# Editing a minibinder against a Planctomycetota Rhs protein

The starting design is a helical minibinder of 89 residues that lies across strands and loops of its target, the type IV secretion protein Rhs from an unclassified member of the Planctomycetota. All structures and binding effects here are inferred by computation, not observed.

The target sequence, possibly a single domain: MSAGDATTTNQYDKKGNYTGYYKSSGGITNYYDDTGKYTGYAPSSNGRMDYYDKKGRHTGYSYSKPDNTITNFYDSNGKYTGYSSSDSGVTRYYNQKGKYKGYDSER

The starting design: DEDYDEEVQQRILEIAQENYGKKVKLTPDSILKLLKKNGVDVSRKNVKKALKYYRKYKKNGGKEPLADVLSKLSPLAAAIFLLILAVAN

A model of the two together, with the target as the first chain:
Amino acid sequence: MSAGDATTTNQYDKKGNYTGYYKSSGGITNYYDDTGKYTGYAPSSNGRMDYYDKKGRHTGYSYSKPDNTITNFYDSNGKYTGYSSSDSGVTRYYNQKGKYKGYDSER
Amino acid sequence: DEDYDEEVQQRILEIAQENYGKKVKLTPDSILKLLKKNGVDVSRKNVKKALKYYRKYKKNGGKEPLADVLSKLSPLAAAIFLLILAVAN
């Protein structure tokens, strides 16, 4: 496979239960639930990602800092819904009040 | 009809990831051939519309949010647009 091969990242809830995975390459991220069922996608450009469900409905967007350490999330109306913090292949998610929601791991 | 087929939409987005960086010629025929090779049939009309919006997006420097561009396209044409982004240079 070329350098453009998708990376796979596993997702977990705050209790560590596996909730799904996503694959990213080519400026597109595809999401799958814990049974491998497709749930949606998110194109990215210029530090912004836009999230769509499997029916192509826009559900929200995010902006990441240039170093990709902090990402802020918004619903489709622009209401802030939370943030994530990325370090060493782990991304931790928090709601708008800073309550921990879960994490992603490339491992 | 084909503008809202969830399985076709998913397949196009997966094809985009699988073919990222392959520098496909940006013509309706080349895009249709790529999709057909990967088991997907879409109308030439949807491909032409996606190409039209891709060229406009590139002419504008690619700075507008993708959501603004995709909101002007059916879900199927939007998926084709994203495929074009992945295979264009």

Target residues are always marked as such; the rest are the binder's. Helix 1 supplies much of the interface. Q9 hydrogen-bonds to target Y41, Q10 rests on target Y38, L13 lies against target Y41, and E14 hydrogen-bonds to target Y32, while Q17 reaches target K23, S25, I28 and N30. On helix 4, L66, A67 and L70 cover target P43, S45, D50 and Y52, and L82 on helix 5 meets target Y41 and P43.

## Mutant 1: Y4E+L13A+G62N

Loop residue Y4 leans on target K55. L13 touches target Y41 and hydrogen-bonds through its backbone to target N30, as loop residue G62 does to target N46. The predicted effect of these edits is that binding gets much weaker. No reliable pose emerges, so the starting design stays. Losing two large packing side chains may be responsible, but the edits cannot be separated.

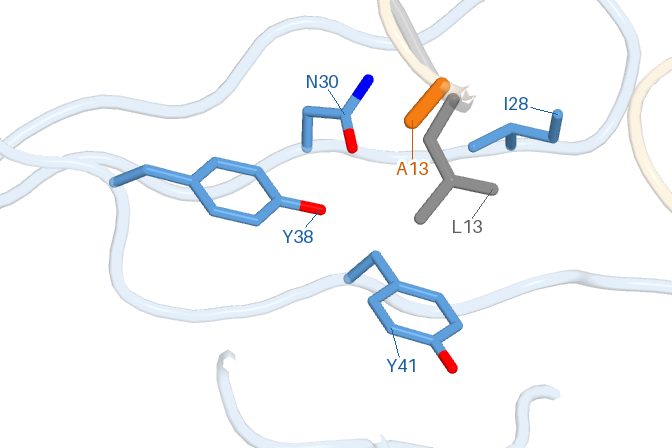
L13A laid onto the earlier pose, with the old side chain gray, the new one orange and target I28, N30, Y38 and Y41 blue. Throughout, dashed lines are the polar contacts of just the one model drawn; the description keeps to bonds found in a majority of the models.

## Mutant 2: Q10E+K56D+P65S

Q10 rests on target Y38, loop residue P65 meets target R48, and K56 on helix 3 has no steady partner. Here is what the set does: it sharply lowers predicted affinity. The binder cannot be placed with confidence. Added negative charge or a looser loop could be the cause.

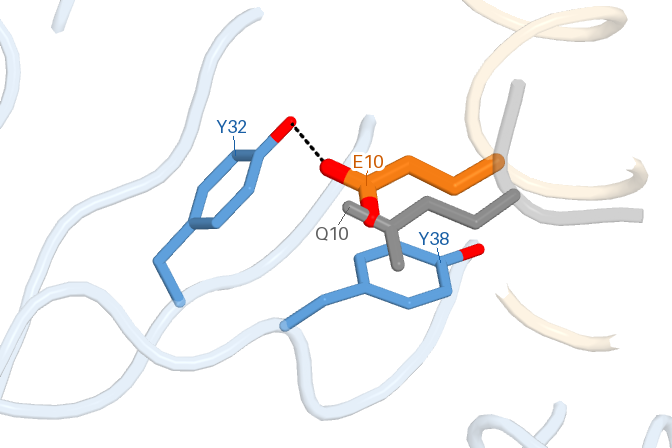
Q10E beside target Y32 and Y38.

## Mutant 3: Q9M

Q9, on helix 1, hydrogen-bonds to target Y41. If Q9M were made, binding would be expected to improve. Methionine trades the hydrogen bond for packing against the same tyrosine, which suggests that this ring is better served by a flexible nonpolar neighbour. Q9M is carried forward in the running best.

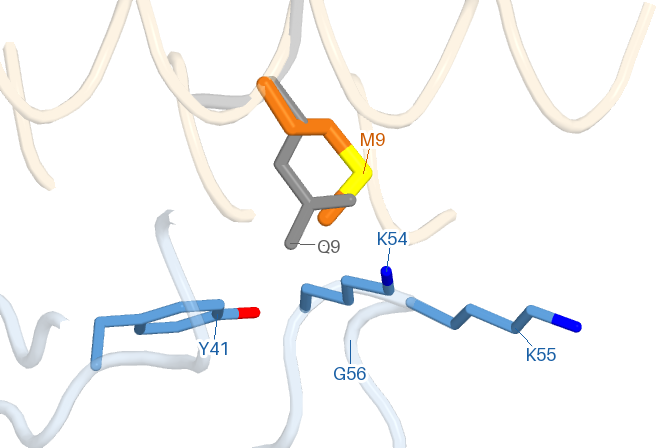
Q9M with target Y41, K54, K55 and G56.

## Mutant 4: E2D+E14D+G62I

In the running best, E2 near the N-terminus forms a salt bridge with target K55, E14 bonds to target Y32, and the G62 backbone bonds to target N46. As modelled, this mutant binds far more weakly than the running best. It has no dependable pose. Aspartate may be too short to reach target Y32, though isoleucine could also strain the glycine loop.

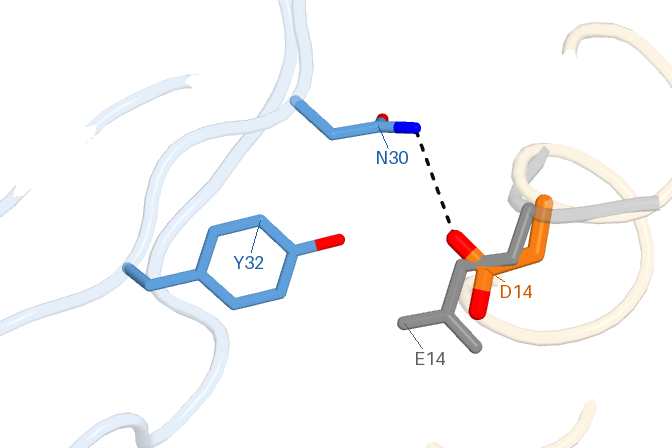
E14D near target N30 and Y32.

## Mutant 5: Q10D+L66M

Q10 lies against target Y38, and L66 on helix 4 covers target P43 and S45. The pair makes predicted binding much weaker. With no convincing pose, there are no new contacts to read. Both acidic replacements of Q10 accompany large losses, although neither is tested alone.

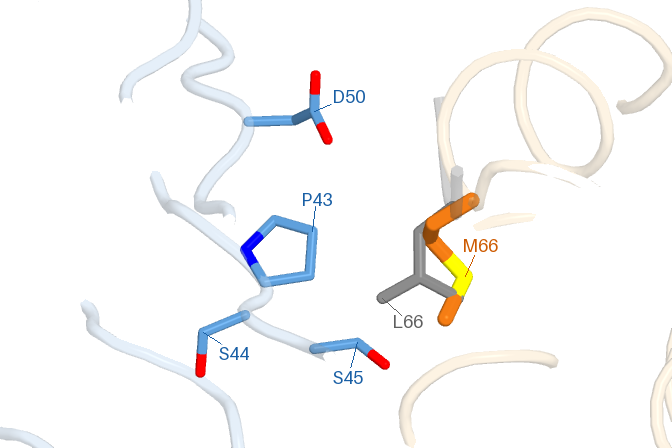
L66M laid onto the earlier pose, with target P43, S44, S45 and D50.

## Mutant 6: Y4F+L13N+L85R

L13 contacts target Y41 and N30, while Y4 and the helix 5 residue L85 have no steady contact in the running best. This variant is predicted to bind more tightly, and all three edits are kept.

N13 preserves the leucine's contacts, adds a hydrogen bond to target Y38 and touches target I28, as does Q17. R85 reaches the backbone of target G27 and S44, a natural role for a long hydrogen-bond donor. F4 finds no steady partner, so the new polar contacts probably explain the gain, in unknown shares.

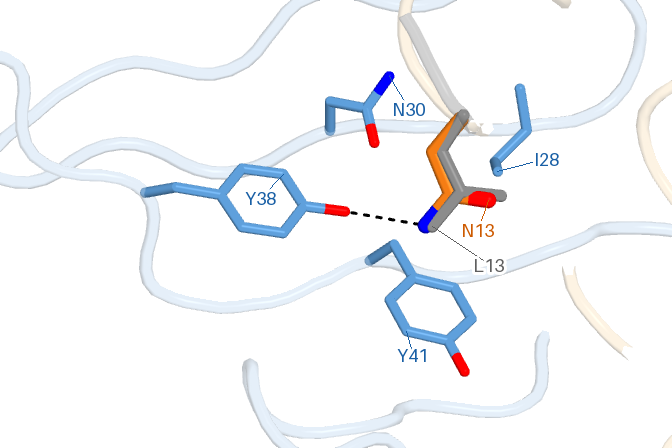
L13N among target I28, N30, Y38 and Y41.

## Mutant 7: E14Y+G62A+R85Y

All three old residues make hydrogen bonds: E14 to target Y32, G62 to target N46, and R85 to target G27 and S44. What these edits do is greatly reduce computed affinity. No trustworthy pose remains. Bulky tyrosines presumably cannot reproduce the bonding geometry of the carboxylate and the guanidinium group.

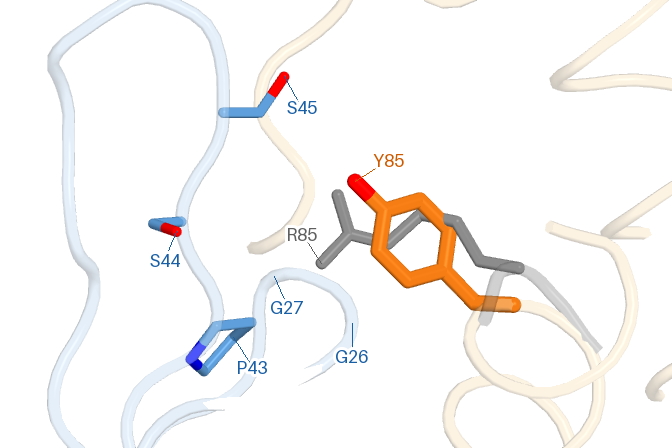
R85Y with target G26, G27, P43, S44 and S45.

## Mutant 8: E6Q+N13I+E18K

Along helix 1, E6 lies against target K54 and K55, N13 engages target I28, N30, Y38 and Y41, and E18 has no steady contact. With these edits, binding is predicted to be compromised.

Q6 keeps only target K54, I13 keeps only target Y41, and K18 grazes target G4. Elsewhere, G62 and P65 lose their contacts. Isoleucine cannot replace the asparagine's bond to target Y38, and a more positive helix may suit this lysine-bearing surface less well.

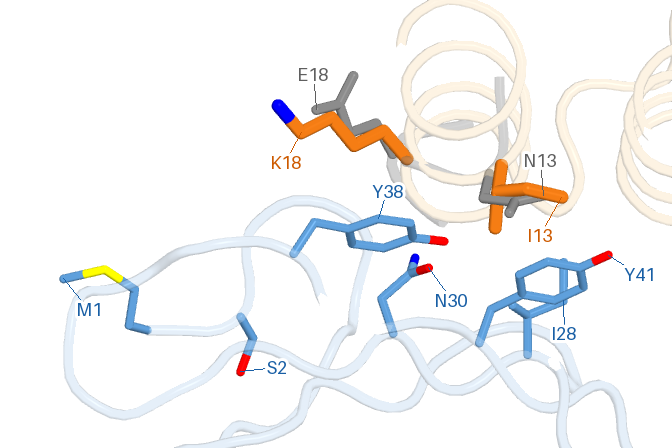
N13I and E18K with target M1, S2, I28, N30, Y38 and Y41.

## Mutant 9: L66N+L82I

Both leucines touch target P43, with L66 also on target S45 and L82 on target Y41. The edits make modelled binding weaker. N66 retains only target P43. I82 adds target I28, while Q17 shifts its packing from target I28 and N30 to target K23. Poorer nonpolar cover around the target proline is one plausible cause.

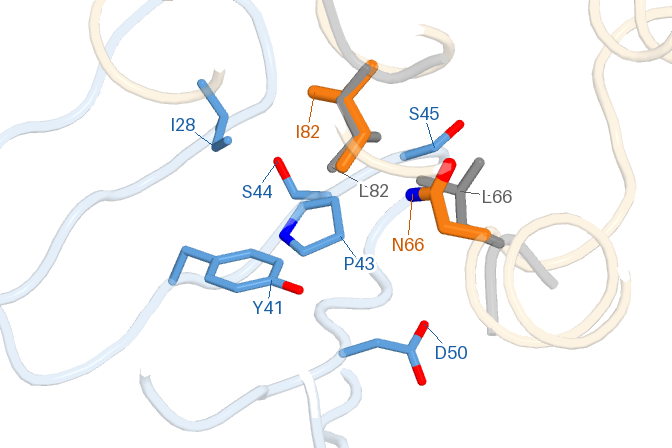
L66N and L82I around target I28, Y41, P43, S44, S45 and D50.

## Mutant 10: Q17Y

Q17 hydrogen-bonds to target N30 and the backbone of target K23 and I28, and its own backbone bonds to target S25. The Q17Y variant is expected to bind less tightly than the running best. Tyrosine keeps the backbone bond and lies against target A6, K23, S24 and S25, but leaves target I28 and N30. The ring seems not to fit where glutamine sits.

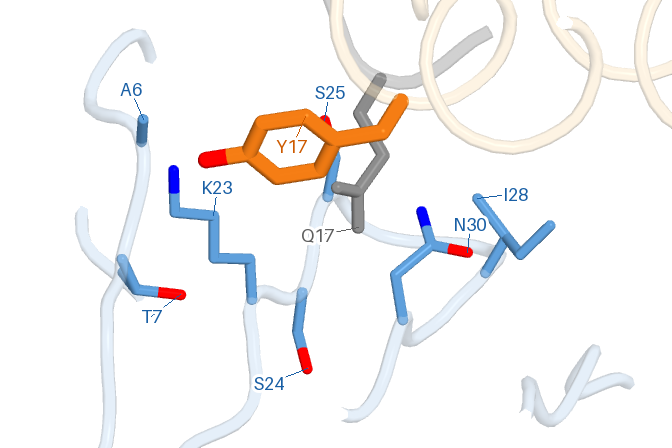
Q17Y with target A6, K23, S24, S25, I28 and N30.

## Mutant 11: E14G+P65E+R85I

E14 bonds to target Y32, P65 rests on target R48, and R85 holds the backbone of target G27 and S44. The predicted result is a large drop in binding. The model offers no credible pose. Neither glycine nor isoleucine can make the old side-chain hydrogen bonds, and glycine may also destabilize helix 1.

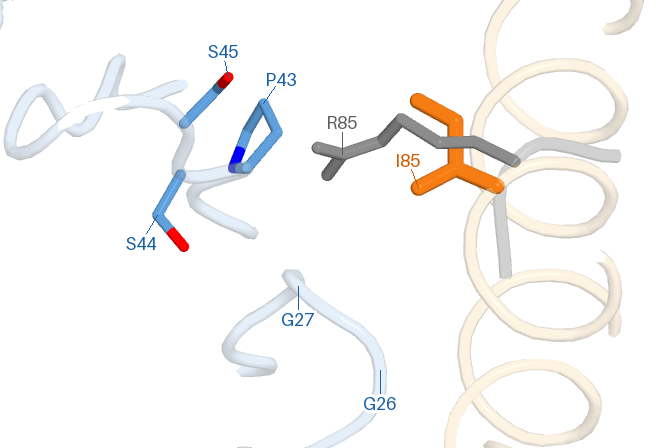
R85I beside target G26, G27, P43, S44 and S45.

## Mutant 12: E2W+M9A+P65E

M9 nestles among target Y41, K54, K55 and G56, P65 meets target R48, and E2 now has no steady partner. Here the edits lower predicted affinity. Neither W2 nor A9 holds a contact, E65 only brushes target R48 and Y63, and G62 and L66 lose target N46 and S45 respectively. The space left by methionine is a likely contributor.

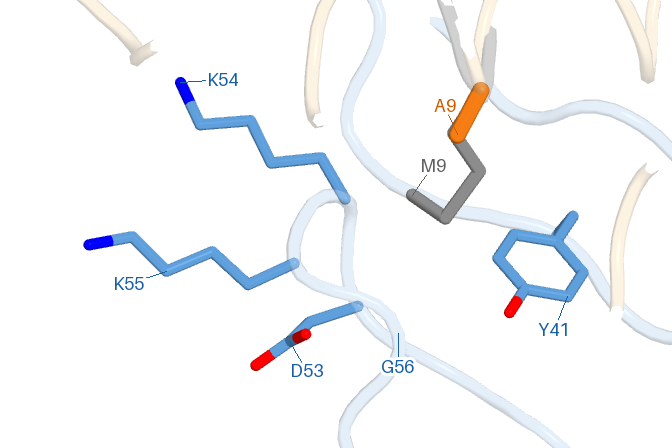
M9A with target Y41, D53, K54, K55 and G56.

## Mutant 13: E14R

E14, on helix 1, hydrogen-bonds to target Y32. If it became arginine, binding would be expected to suffer severely. R14 merely skims target N30 and Y32, and Q17 stops packing against target N30.

This single edit isolates position 14. A carboxylate is a good acceptor for a tyrosine hydroxyl, whereas arginine is a donor of opposite charge. Losing that bond may also help explain mutants 4, 7 and 11.

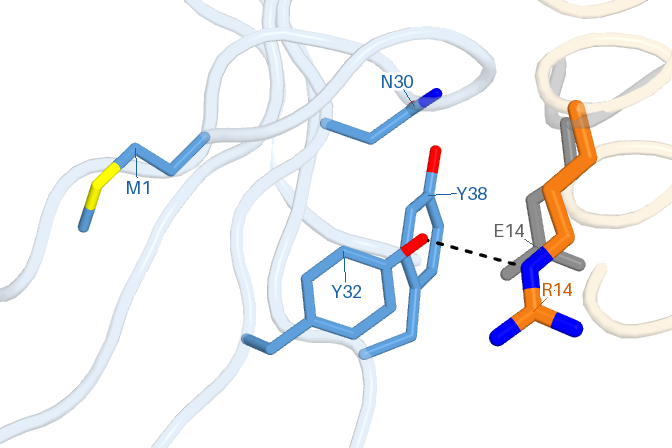
E14R near target M1, N30, Y32 and Y38.

## Mutant 14: Q17L

The Q17 side chain bonds to target K23, I28 and N30 and packs against the latter two. As modelled, the leucine mutant binds about as strongly as the running best, and it is not kept.

L17 contacts target K23, S24, S25, I28 and N30 and retains the backbone bond to target S25, which Y20 now touches too. Packing can apparently replace the amide's hydrogen bonds. Unlike tyrosine, leucine stays on target I28 and N30, which may be what matters.

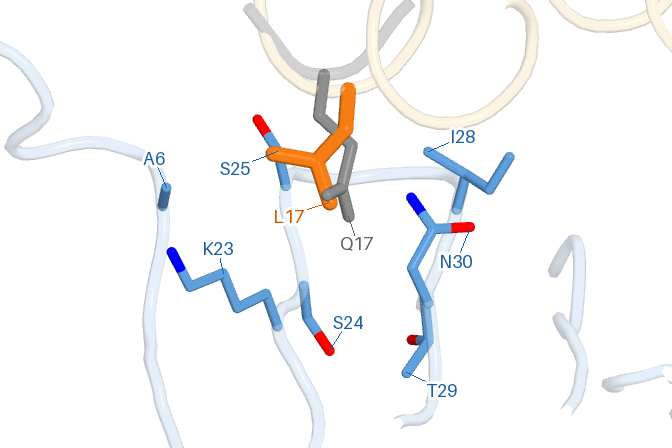
Q17L among target K23, S24, S25, I28 and N30.

## Mutant 15: M9L+P65Q

M9 touches target Y41, K54, K55 and G56, and P65 lies against target R48. The pair makes essentially no difference to predicted binding, so the running best stands.

L9 keeps only target K55, while Q65 adds a hydrogen bond to target R48, so a loss and a gain may cancel. The contacts of G62 with target N46 and L66 with target S45 also disappear, suggesting that neither is essential.

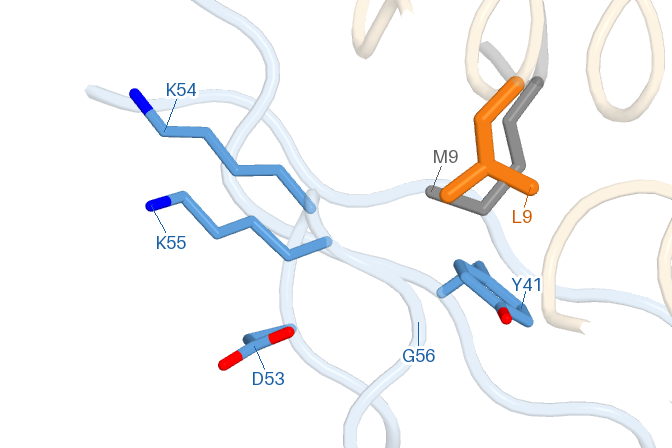
M9L beside target Y41, D53, K54, K55 and G56.

## Mutant 16: Y20E

Y20, in the loop after helix 1, rests on target G26. The Y20E variant is predicted to bind about as tightly as the running best and is not carried forward. E20 still touches target G26 and bonds to target S25. Q17 gains packing on target K23 and S25, while P65 loses target R48. The aromatic ring appears dispensable.

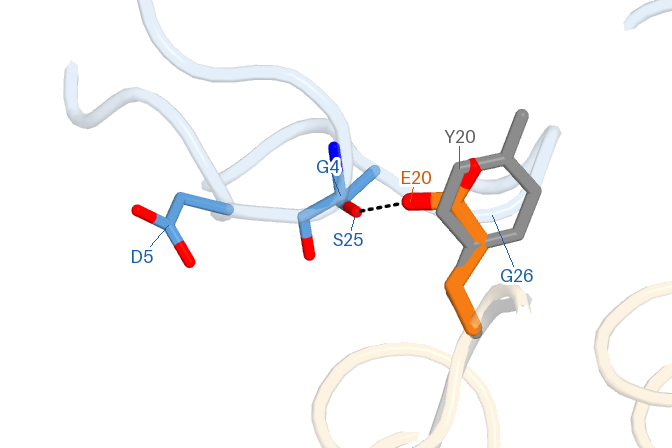
Y20E with target G4, D5, S25 and G26.

## Mutant 17: E6W+M9E+Y20H

E6 and M9 share target K54 and K55, M9 also meets target Y41 and G56, and Y20 touches target G26. The predicted effect is that binding gets far weaker. The binder's placement becomes uncertain. Since position 20 tolerates glutamate, suspicion falls on the bulky W6 and on a charge at position 9, where nonpolar packing seems preferred.

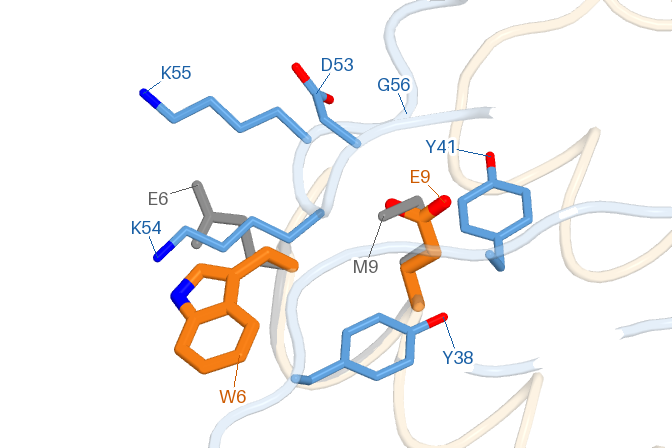
M9E and E6W laid onto the earlier pose, with target Y38, Y41, D53, K54, K55 and G56.

## Mutant 18: E14V+P75V+L82F

E14 bonds to target Y32, loop residue P75 grazes target K55 and G56, and L82 covers target Y41 and P43. What this set does is cut computed affinity steeply.

V14 hardly reaches target N30 and Y32. V75 settles on target G56 and F82 adds target I28, but M9 and Q17 lose some packing. The missing glutamate is the likeliest cause, given mutant 13, though the other edits may contribute.

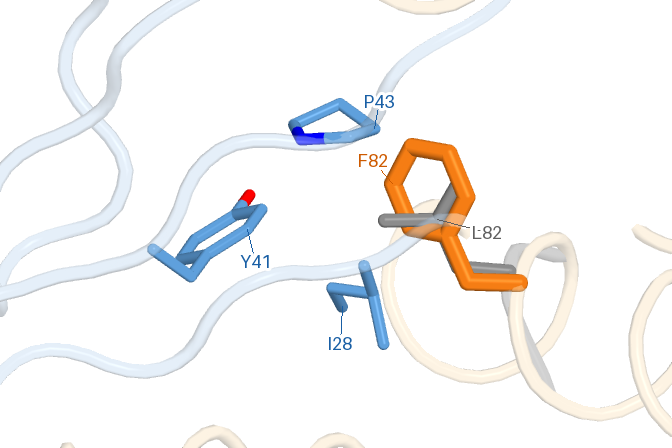
L82F with target I28, Y41 and P43.

## Mutant 19: A79P+A86N

On helix 5, A79 has no steady contact and A86 just brushes target G26. If both edits were made, binding would be expected to improve, and both are kept.

N86 lies against target G26 and hydrogen-bonds to its backbone, while P79 only grazes target Y41. R85 gains a bond to target G26, L82 reaches target I28 and Q17 packs against target S25, although E6, M9 and N13 each give up some packing. A firmer hold on the target's glycine loop plausibly explains the predicted gain, but proline could also help by repositioning the helix.

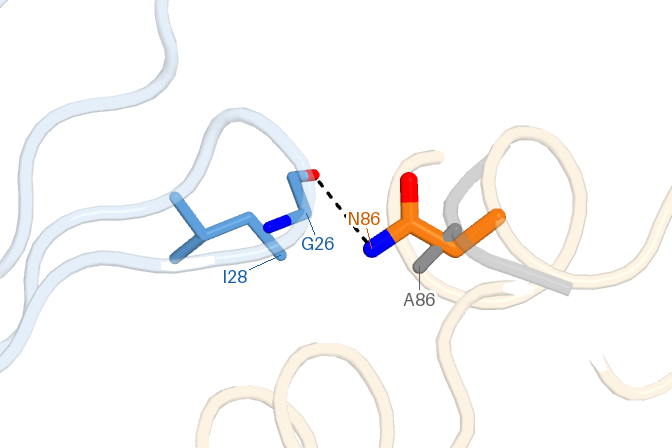
A86N beside target G26 and I28.

## The final design

The overall best is mutant 19, which carries Y4F+Q9M+L13N+A79P+L85R+A86N. It is predicted to bind far better than the starting design, and its interface is modelled with confidence.

Its sequence: DEDFDEEVMQRINEIAQENYGKKVKLTPDSILKLLKKNGVDVSRKNVKKALKYYRKYKKNGGKEPLADVLSKLSPLAAPIFLLIRNVAN

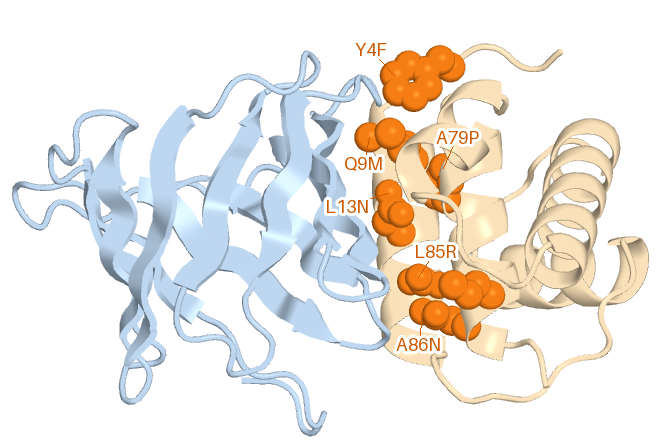
The final complex, with the target pale blue, the binder pale orange and side chains that differ from the start as orange spheres.

## What this target wants from a binder

The predictions favor a helix 1 matched to the target's tyrosines. The clearest preference is glutamate at position 14, bonded to target Y32: every mutant replacing it fares far worse, though only arginine is tested alone. Methionine at position 9 suits target Y41 better than glutamine does. Asparagine at position 13 offers a bond to target Y38, with support only from combined edits. Position 17 accepts glutamine or leucine, both of which stay against target I28 and N30.

Elsewhere, the predictions favor keeping leucines at positions 66 and 82 around target P43, and placing hydrogen-bond donors such as R85 and N86 against the backbone of target G26, G27 and S44. These preferences also rest on combined edits. Position 20 appears more forgiving.

The changes to avoid are replacing E14 and putting tyrosine at position 17. Less certainly, the predictions also argue against alanine or glutamate at position 9, acidic residues at position 10, and side chains at positions 13 and 85 that give up their hydrogen bonds.